# Nanobody substitutions at a loop and strand of a bacterial ABM domain

A histidine in a surface loop marks the site addressed here on a bacterial ABM domain-containing protein. The loop leads into a β-strand whose backbone is available for hydrogen bonding. The binder is a 122-residue nanobody (VHH). All complex structures are predicted, and every effect on binding is judged from those models rather than measured.

Target sequence: MSGVTLTGTLTCATTGEAALVRRLLPAHIAASRAEPGCLRFDVTPRACGRVWDVSEEFTCADAFDAHQRRTQASLWGSATAHITRAFTRSEGPAG

Starting nanobody: QVQLQESGGGLVQAGGSLRLSCAASGTISRIYATGWYRQAPGKERELVASIFRSGKTIYADSVKGRFTISRDNAKNTVYLQMNSLKPEDTAVYYCAVTKLGPGNPYTFKRYWGQGTQVTVSS

Backbone model:
């Protein structure tokens, strides 16, 4: 099965949005890294404090889809849903 | 593109109520969430309430129990009922929609209305 990679940016419009991301992100990262099929889950702030670089990799589409469902149902998913995202999904050999 | 028209703002005494409306027109496909934000003078814009495509709602702690967000899908309109208004609720209130990218559900783009003034006098 082909692995799934998601990369891009999360961009906050305000310091309040950035503070929300900083507050909720650690639990979201920990939960994501614990999911079956998660190979990599990195969300790293840029120096400006308003933009995060996102790099995710999952063993297969089913694992990625399960991650998406959990994320959408989570506090992270609800609370940050208005925050601008520019992500690209790619498929390739499972790592 | 999507166009958002806010209405229902105005001047009200503390303890009063207002209902804001946000009517969406134009390209309204792929709307994932609609939210109300506010910006008081000298402050950054902050989220007040949001309603998702699923019907789930979220509220800022400062307005919980006083404000209610709701949606009328037939009219493509989202409402914010604001009760027990306080002077600190004075702000320009903005409607915003979050749309998913065409063919790319992992991209979120936010579109803003022009805002409506709410002034709460003591």
């Amino acid at each position: 099965m082909s692995g799934v990679t998601l990369t891009g940016t999360l961009t906050c419009a305000t310091t309040g949005e950035a503070a929300l991301v900083r507050r909720l992100l650690p639990a979201h990262i920990a939960a994501s890294r614990a999911e079956p099929g998660c190979l990599r889950f990195d969300v790293t702030p840029r120096a400006c404090g308003r933009v995060w670089d996102v790099s995710e990799e999952f063993t297969c589409a089913d694992a990625f889809d399960a991650h998406q469902r959990r994320t959408q149902a989570s506090l992270w998913g609800s609370a940050t849903a208005h925050i601008t995202r520019a992500f690209t999904r790619s498929e390739g050999p499972a790592g | 593109q999507v166009q958002l028209q806010e209405s229902g703002g105005g001047l009200v005494q503390a303890g009063g109520s207002l209902r804001l409306s946000c009517a969406a027109s134009g390209t309204i496909s792929r709307i994932y969430a609609t939210g109300w934000y506010r910006q008081a003078p000298g402050k950054e814009r902050e989220l007040v309430a949001s309603i998702f495509r699923s019907g789930k709602t979220i509220y800022a702690d400062s307005v919980k129990g006083r404000f209610t967000i709701s949606r009328d899908n037939a009219k493509n309109t989202v409402y914010l009922q604001m009760n027990s208004l306080k002077p600190e609720d004075t702000a320009v209130y903005y409607c915003a929609v979050t749309k998913l990218g065409p063919g790319n559900p992992y991209t979120f783009k936010r579109y803003w209305g022009q805002g409506t003034q709410v002034t709460v006098s003591s």

Numbering runs sequentially along each chain and follows no antibody scheme. The histidine is target H82, initially contacted by binder A33, Y37, S50 and R110. The binder's CDR3 lies along target R85 to R89, while its framework residue E44 meets target T14, T15 and R50. Each mutant is made from the best design so far and compared with it.

## The histidine loop and adjoining strand

The first mutant carries T98A, at a CDR3 threonine that only grazes target A81 and H82. An initial assessment predicts that it hurts binding severely, and no reliable complex emerges. Such light contact hardly explains the loss. The threonine's hydroxyl or branched shape may help to organize CDR3 beside the histidine.

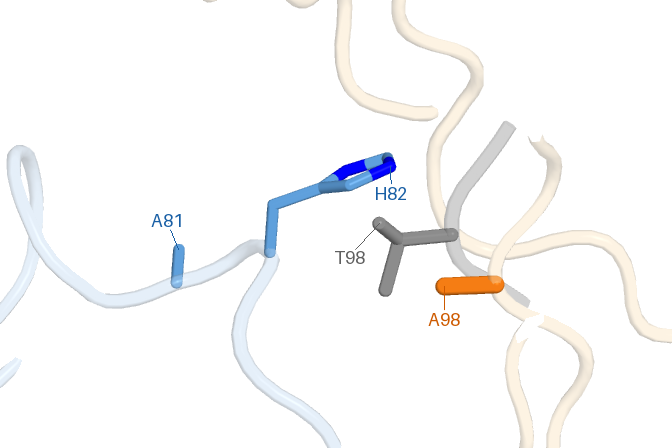
Binder T98A near target A81 and H82, with the old side chain in gray, the new one in orange and target residues in blue. These views use one predicted model apiece and draw its polar contacts as dashes; the text counts only contacts that most of the models share.

F108L alters a CDR3 phenylalanine that rests against target A81 and R85 and pairs with the R85 backbone. Were the binder to take it on, the predicted result would be a loss of binding. Leucine keeps both interactions with R85 but loses A81, probably because of its shorter reach. Binder Y32 also loses its packing against A81, and binder E44 loosens from target T14 and T15.

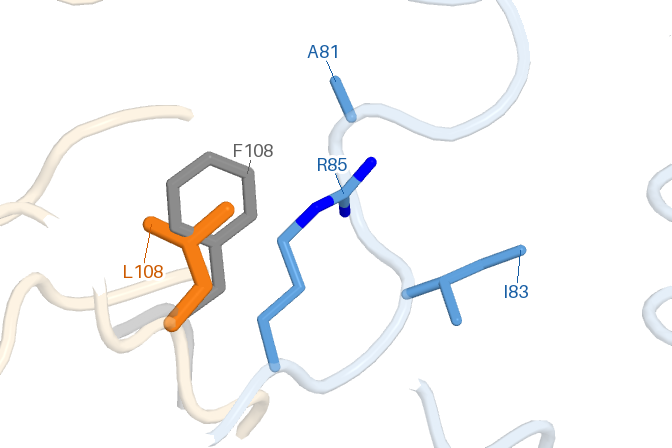
Binder F108L beside target A81, I83 and R85.

F108P replaces the same phenylalanine, whose main chain is hydrogen-bonded to that of target R85. In the models, it strongly disfavors binding and yields no dependable placement. Proline lacks an amide hydrogen and restricts the backbone, so it likely disrupts the strand pairing.

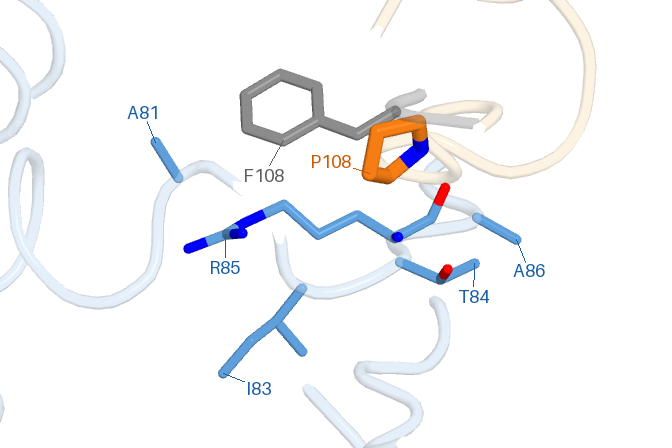
Binder F108P, overlaid on the earlier design's pose, with target A81 and I83 to A86.

N104R changes a CDR3 asparagine that hydrogen-bonds to the backbone of target F87. On examination, it is predicted to impair binding greatly, leaving the binder's position uncertain. A compact amide suits a nearby backbone group, whereas arginine may be too long to make the same bond.

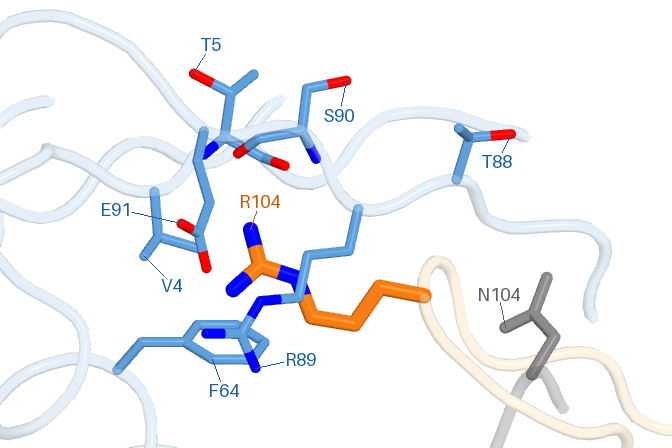
Binder N104R, overlaid on the earlier design's pose, near target F64, T88, R89 and E91.

S50D acts on a CDR2 serine that hydrogen-bonds to target H82. The computed effect is a large loss of binding, without a credible complex. Aspartate can pair with histidine in principle, but burying a charge where a small neutral hydroxyl sits is probably costly.

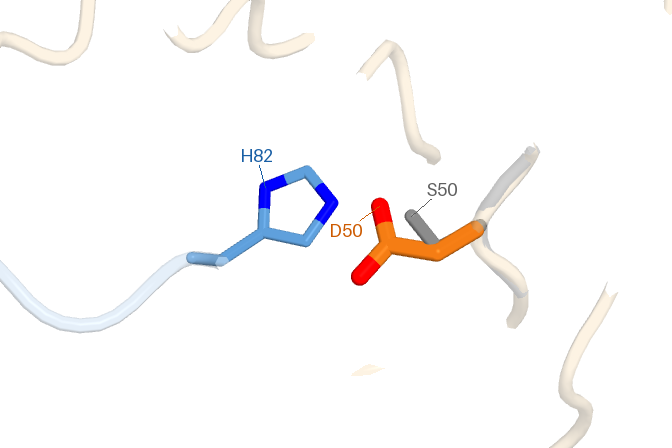
Binder S50D, overlaid on the earlier design's pose, next to target H82.

R110G removes a CDR3 side chain from a residue that forms a salt bridge with target E17, lies against H82 and hydrogen-bonds to the H82 backbone. With this substitution, the expected result is much weaker binding, and the models settle on no convincing arrangement. Glycine supplies neither charge nor packing surface, so the link to both the E17 helix and the histidine loop is presumably lost.

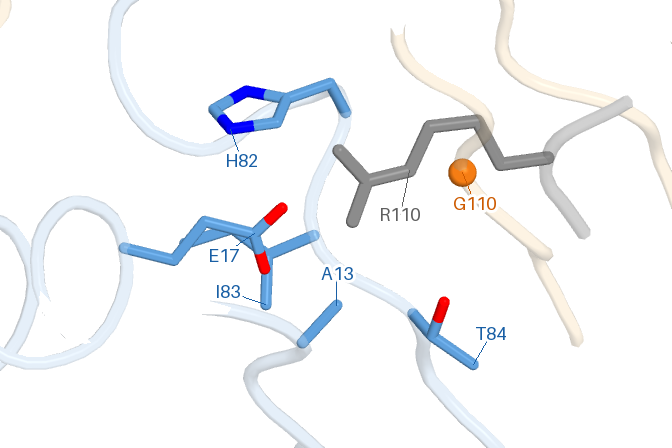
Binder R110G with target A13, E17, H82, I83 and T84.

F108W enlarges the aromatic ring that contacts target A81 and R85. It is predicted to disfavor binding strongly, with no trustworthy pose. The broad, rigid indole may not fit while the backbones stay paired. The starting nanobody remains the best design so far.

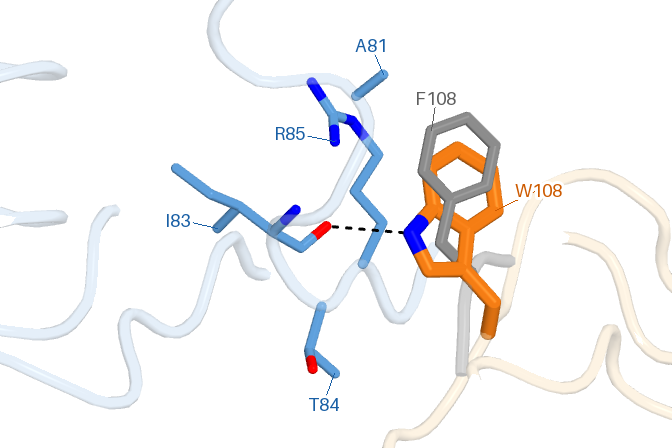
Binder F108W beside target A81, I83, T84 and R85.

## The strand edge and the flanks of the loop

T107V exchanges a CDR3 threonine, hydrogen-bonded to the backbone of target F87, for a nonpolar residue of similar shape. The substitution is predicted to improve binding and is carried forward. Valine only brushes target R85, A86 and F87, but neighboring binder Y106 gains a main-chain hydrogen bond with F87. Valine favors extended conformations, and removing the hydroxyl may free the target backbone to pair directly with CDR3.

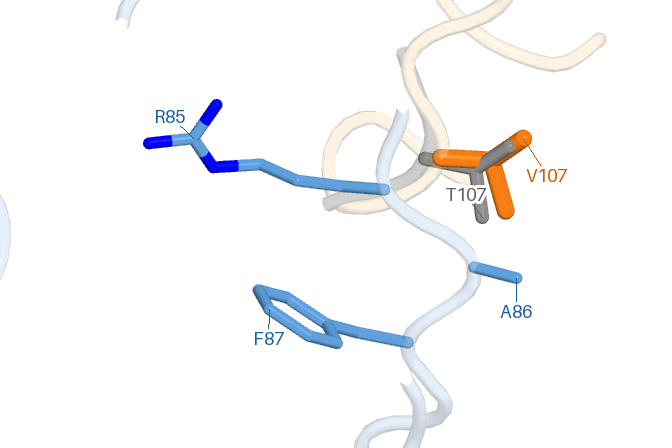
Binder T107V along target R85, A86 and F87.

R110Y puts an aromatic residue in place of the arginine that spans target E17 and H82. It appears to hurt predicted binding badly, and no reliable complex is obtained. Tyrosine offers bulk and a hydroxyl but no salt bridge. Together with the glycine mutant, this suggests that the position needs arginine's charge and reach.

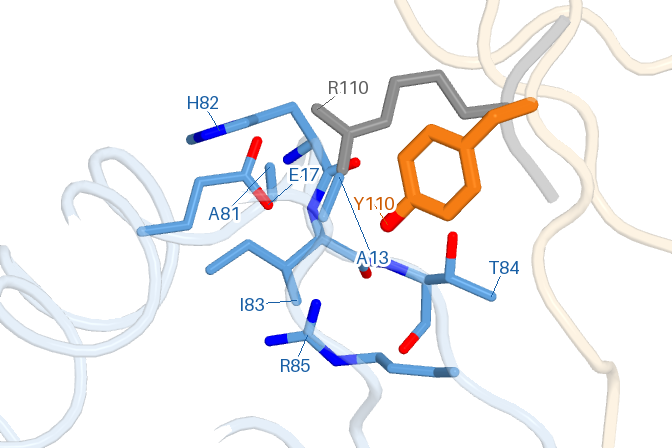
Binder R110Y, overlaid on the earlier design's pose, near target E17 and A81 to R85.

T98F introduces a ring at the threonine lying lightly against target A81 and H82. Were the binder to adopt it, the modelled result would be a large loss of binding, with no well-defined placement. Phenylalanine may crowd the histidine. Since alanine also fares poorly, threonine's size, its hydroxyl or both seem to matter.

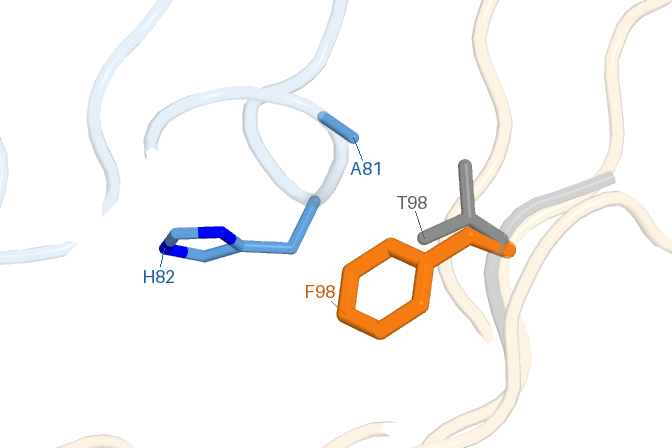
Binder T98F, overlaid on the earlier design's pose, by target A81 and H82.

K56Y replaces a CDR2 lysine that hydrogen-bonds to target S78 in the best design so far. This substitution strongly disfavors binding in the prediction, and the complex becomes uncertain. A flexible lysine can bend toward the serine on its helix, which a rigid ring may be unable to do.

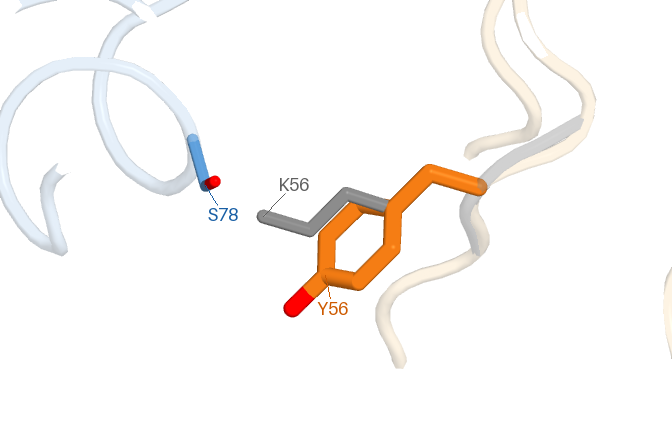
Binder K56Y, overlaid on the earlier design's pose, near target S78.

Y32I changes a CDR1 tyrosine that now makes only marginal contact with target A81. It is computed to improve binding and is retained alongside T107V. Isoleucine is just as marginal at A81, so direct contact does not explain the gain. Elsewhere, binder A33 settles against target H82, while binder Y37 leaves H82 to pack against T14 and hydrogen-bond to E17. Binder R110 also loses its packing against H82. The smaller side chain may allow the binder to reseat.

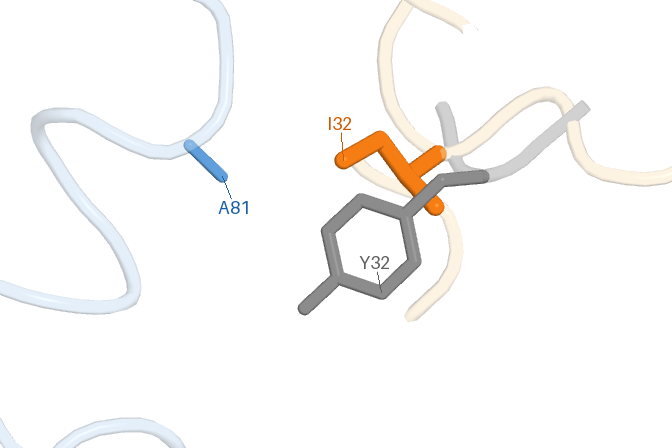
Binder Y32I next to target A81.

Y106Q replaces the CDR3 tyrosine that nestles among target L6, F64, F87 and R89, hydrogen-bonds to R89 and pairs with the F87 backbone. The models indicate that it hurts binding severely, and they give no dependable pose. Glutamine can form hydrogen bonds but probably cannot cover this largely hydrophobic patch as a ring does.

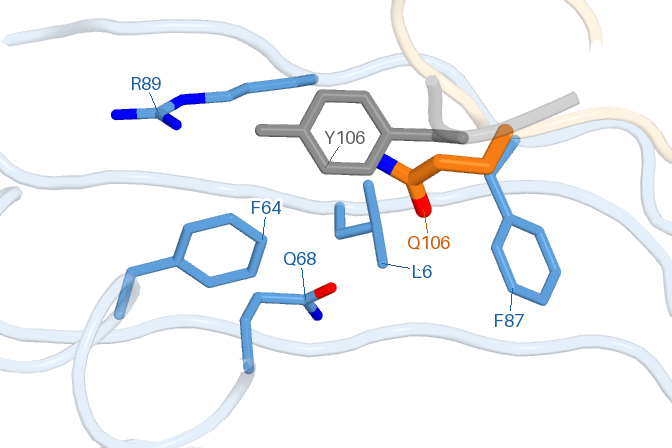
Binder Y106Q, overlaid on the earlier design's pose, among target L6, F64, Q68, F87 and R89.

## CDR3 opposite target A81, R85 and F87

F108R acts on the phenylalanine that now packs against target A81, T84 and R85 while pairing with the R85 backbone. The predicted result is an improvement in binding, and the substitution joins T107V and Y32I in the best design so far. Arginine keeps the pairing and packing with R85 and adds a hydrogen bond to the A81 backbone. Binder R110 regains its packing against H82, while the contacts recently gained by binder A33 and Y37 disappear. A long, slender hydrogen-bond donor seems to suit this space well enough to offset the nearby positive charge of R85.

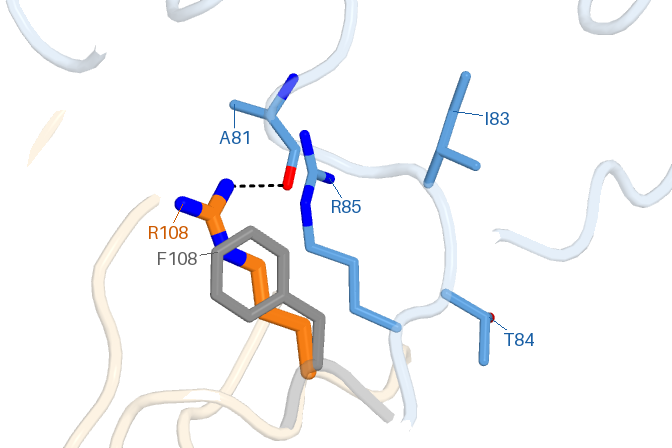
Binder F108R beside target A81, I83, T84 and R85.

R108D reverses the charge of the residue that lies along target R85 and reaches the A81 backbone. It is predicted to disfavor binding heavily, with no credible complex. Although aspartate might be expected to attract R85, it is short and cannot donate a hydrogen bond to a carbonyl. Reach and packing apparently count for more here than charge complementarity.

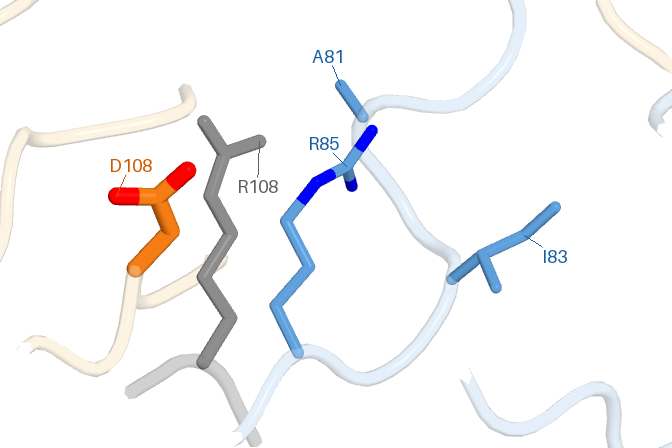
Binder R108D with target A81, I83 and R85.

N104R is examined again in the current background, where the asparagine still hydrogen-bonds to the backbone of target F87. It is computed to impair binding greatly. A complex is modelled this time, but the arginine makes no persistent contact with the target, and binder E44 loses its packing against target T14. New contacts from binder A33 and T98 to target H82, and from binder Y37 to E17, do not compensate. Loss of the short link to F87 is the likely cause.

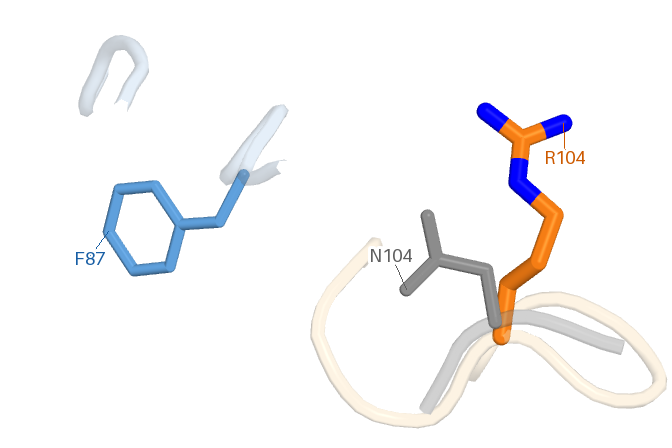
Binder N104R near target F87.

R108S shortens the side chain that packs against target R85 and bonds to the A81 backbone. It appears to hurt predicted binding markedly. Serine keeps the main-chain pairing and adds its own hydrogen bond to the R85 backbone, but loses A81 and the packing. Binder A33 and Y37 recover their earlier contacts, while binder E44, N104 and R110 give up interactions with target T14, F87 and H82, respectively. A small polar residue probably leaves too much of this space empty.

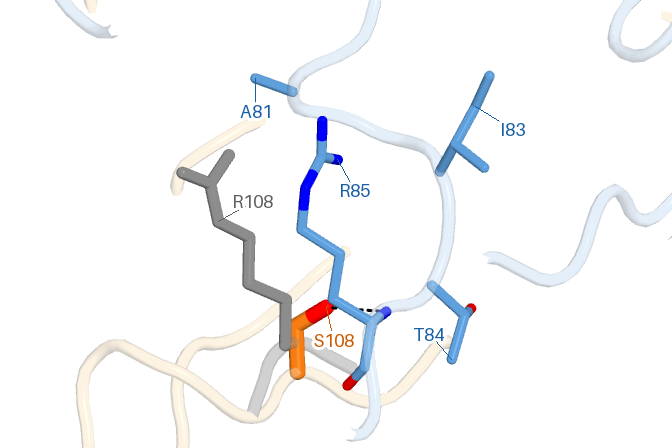
Binder R108S beside target A81, I83, T84 and R85.

R108L substitutes a nonpolar side chain for the arginine that bridges target A81 and R85. Were the binder to carry it, the expected result would be a large loss of binding. Leucine again holds R85 but misses A81. Binder Y37, T98 and W112 gain contacts with target E17, H82 and A13, respectively, while binder E44 loosens from T14 and T15 and binder R110 stops packing against H82. Backbone pairing and contact with R85 thus seem insufficient without a side chain that also reaches A81.

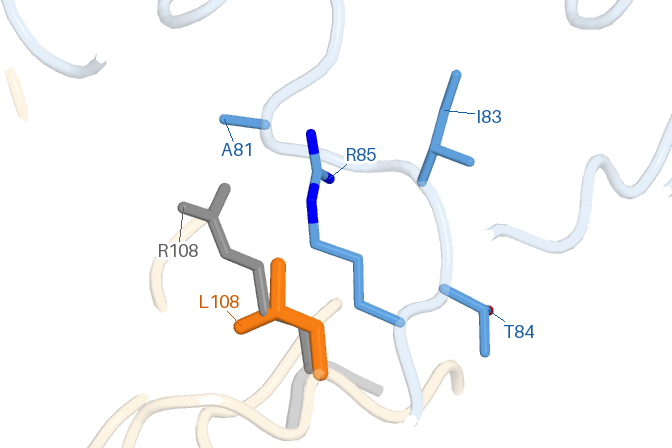
Binder R108L with target A81, I83, T84 and R85.

## The assembled interface

The best design overall carries Y32I, T107V and F108R. Its interface is modelled with confidence, and it is predicted to bind far better than the starting nanobody.

Final nanobody: QVQLQESGGGLVQAGGSLRLSCAASGTISRIIATGWYRQAPGKERELVASIFRSGKTIYADSVKGRFTISRDNAKNTVYLQMNSLKPEDTAVYYCAVTKLGPGNPYVRKRYWGQGTQVTVSS

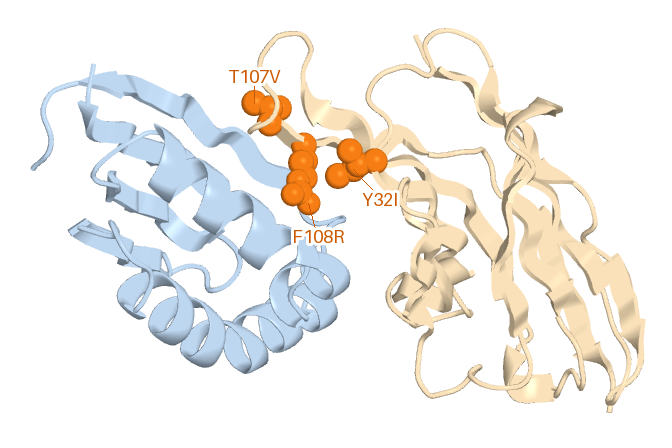
The final complex, with the target in pale blue, the binder in pale orange and side chains that differ from the start as orange spheres.

The predictions favor a CDR3 that pairs with the target strand, through binder 106 opposite F87 and binder 108 opposite R85. Position 106 favors an aromatic residue covering target L6, F64, F87 and R89, and valine is preferred to threonine at 107. Position 108 favors a long, flexible donor that reaches the A81 backbone, with arginine ahead of phenylalanine. A short amide at 104 secures the F87 backbone.

Around target H82, the models favor small hydroxyl residues at binder 50 and 98, with arginine at 110 bridging to target E17. Lysine at binder 56 suits target S78, and isoleucine is preferred to tyrosine at binder 32. Binder E44, L47 and F52 also contribute, against target T14, T15 and R50, against H82, and against S78 and A81, respectively, although none is varied here.

The predictions argue against proline, tryptophan or shorter side chains at binder 108, aspartate at 50, alanine or phenylalanine at 98, arginine at 104, tyrosine at 56, and removal of either the ring at 106 or the charge at 110.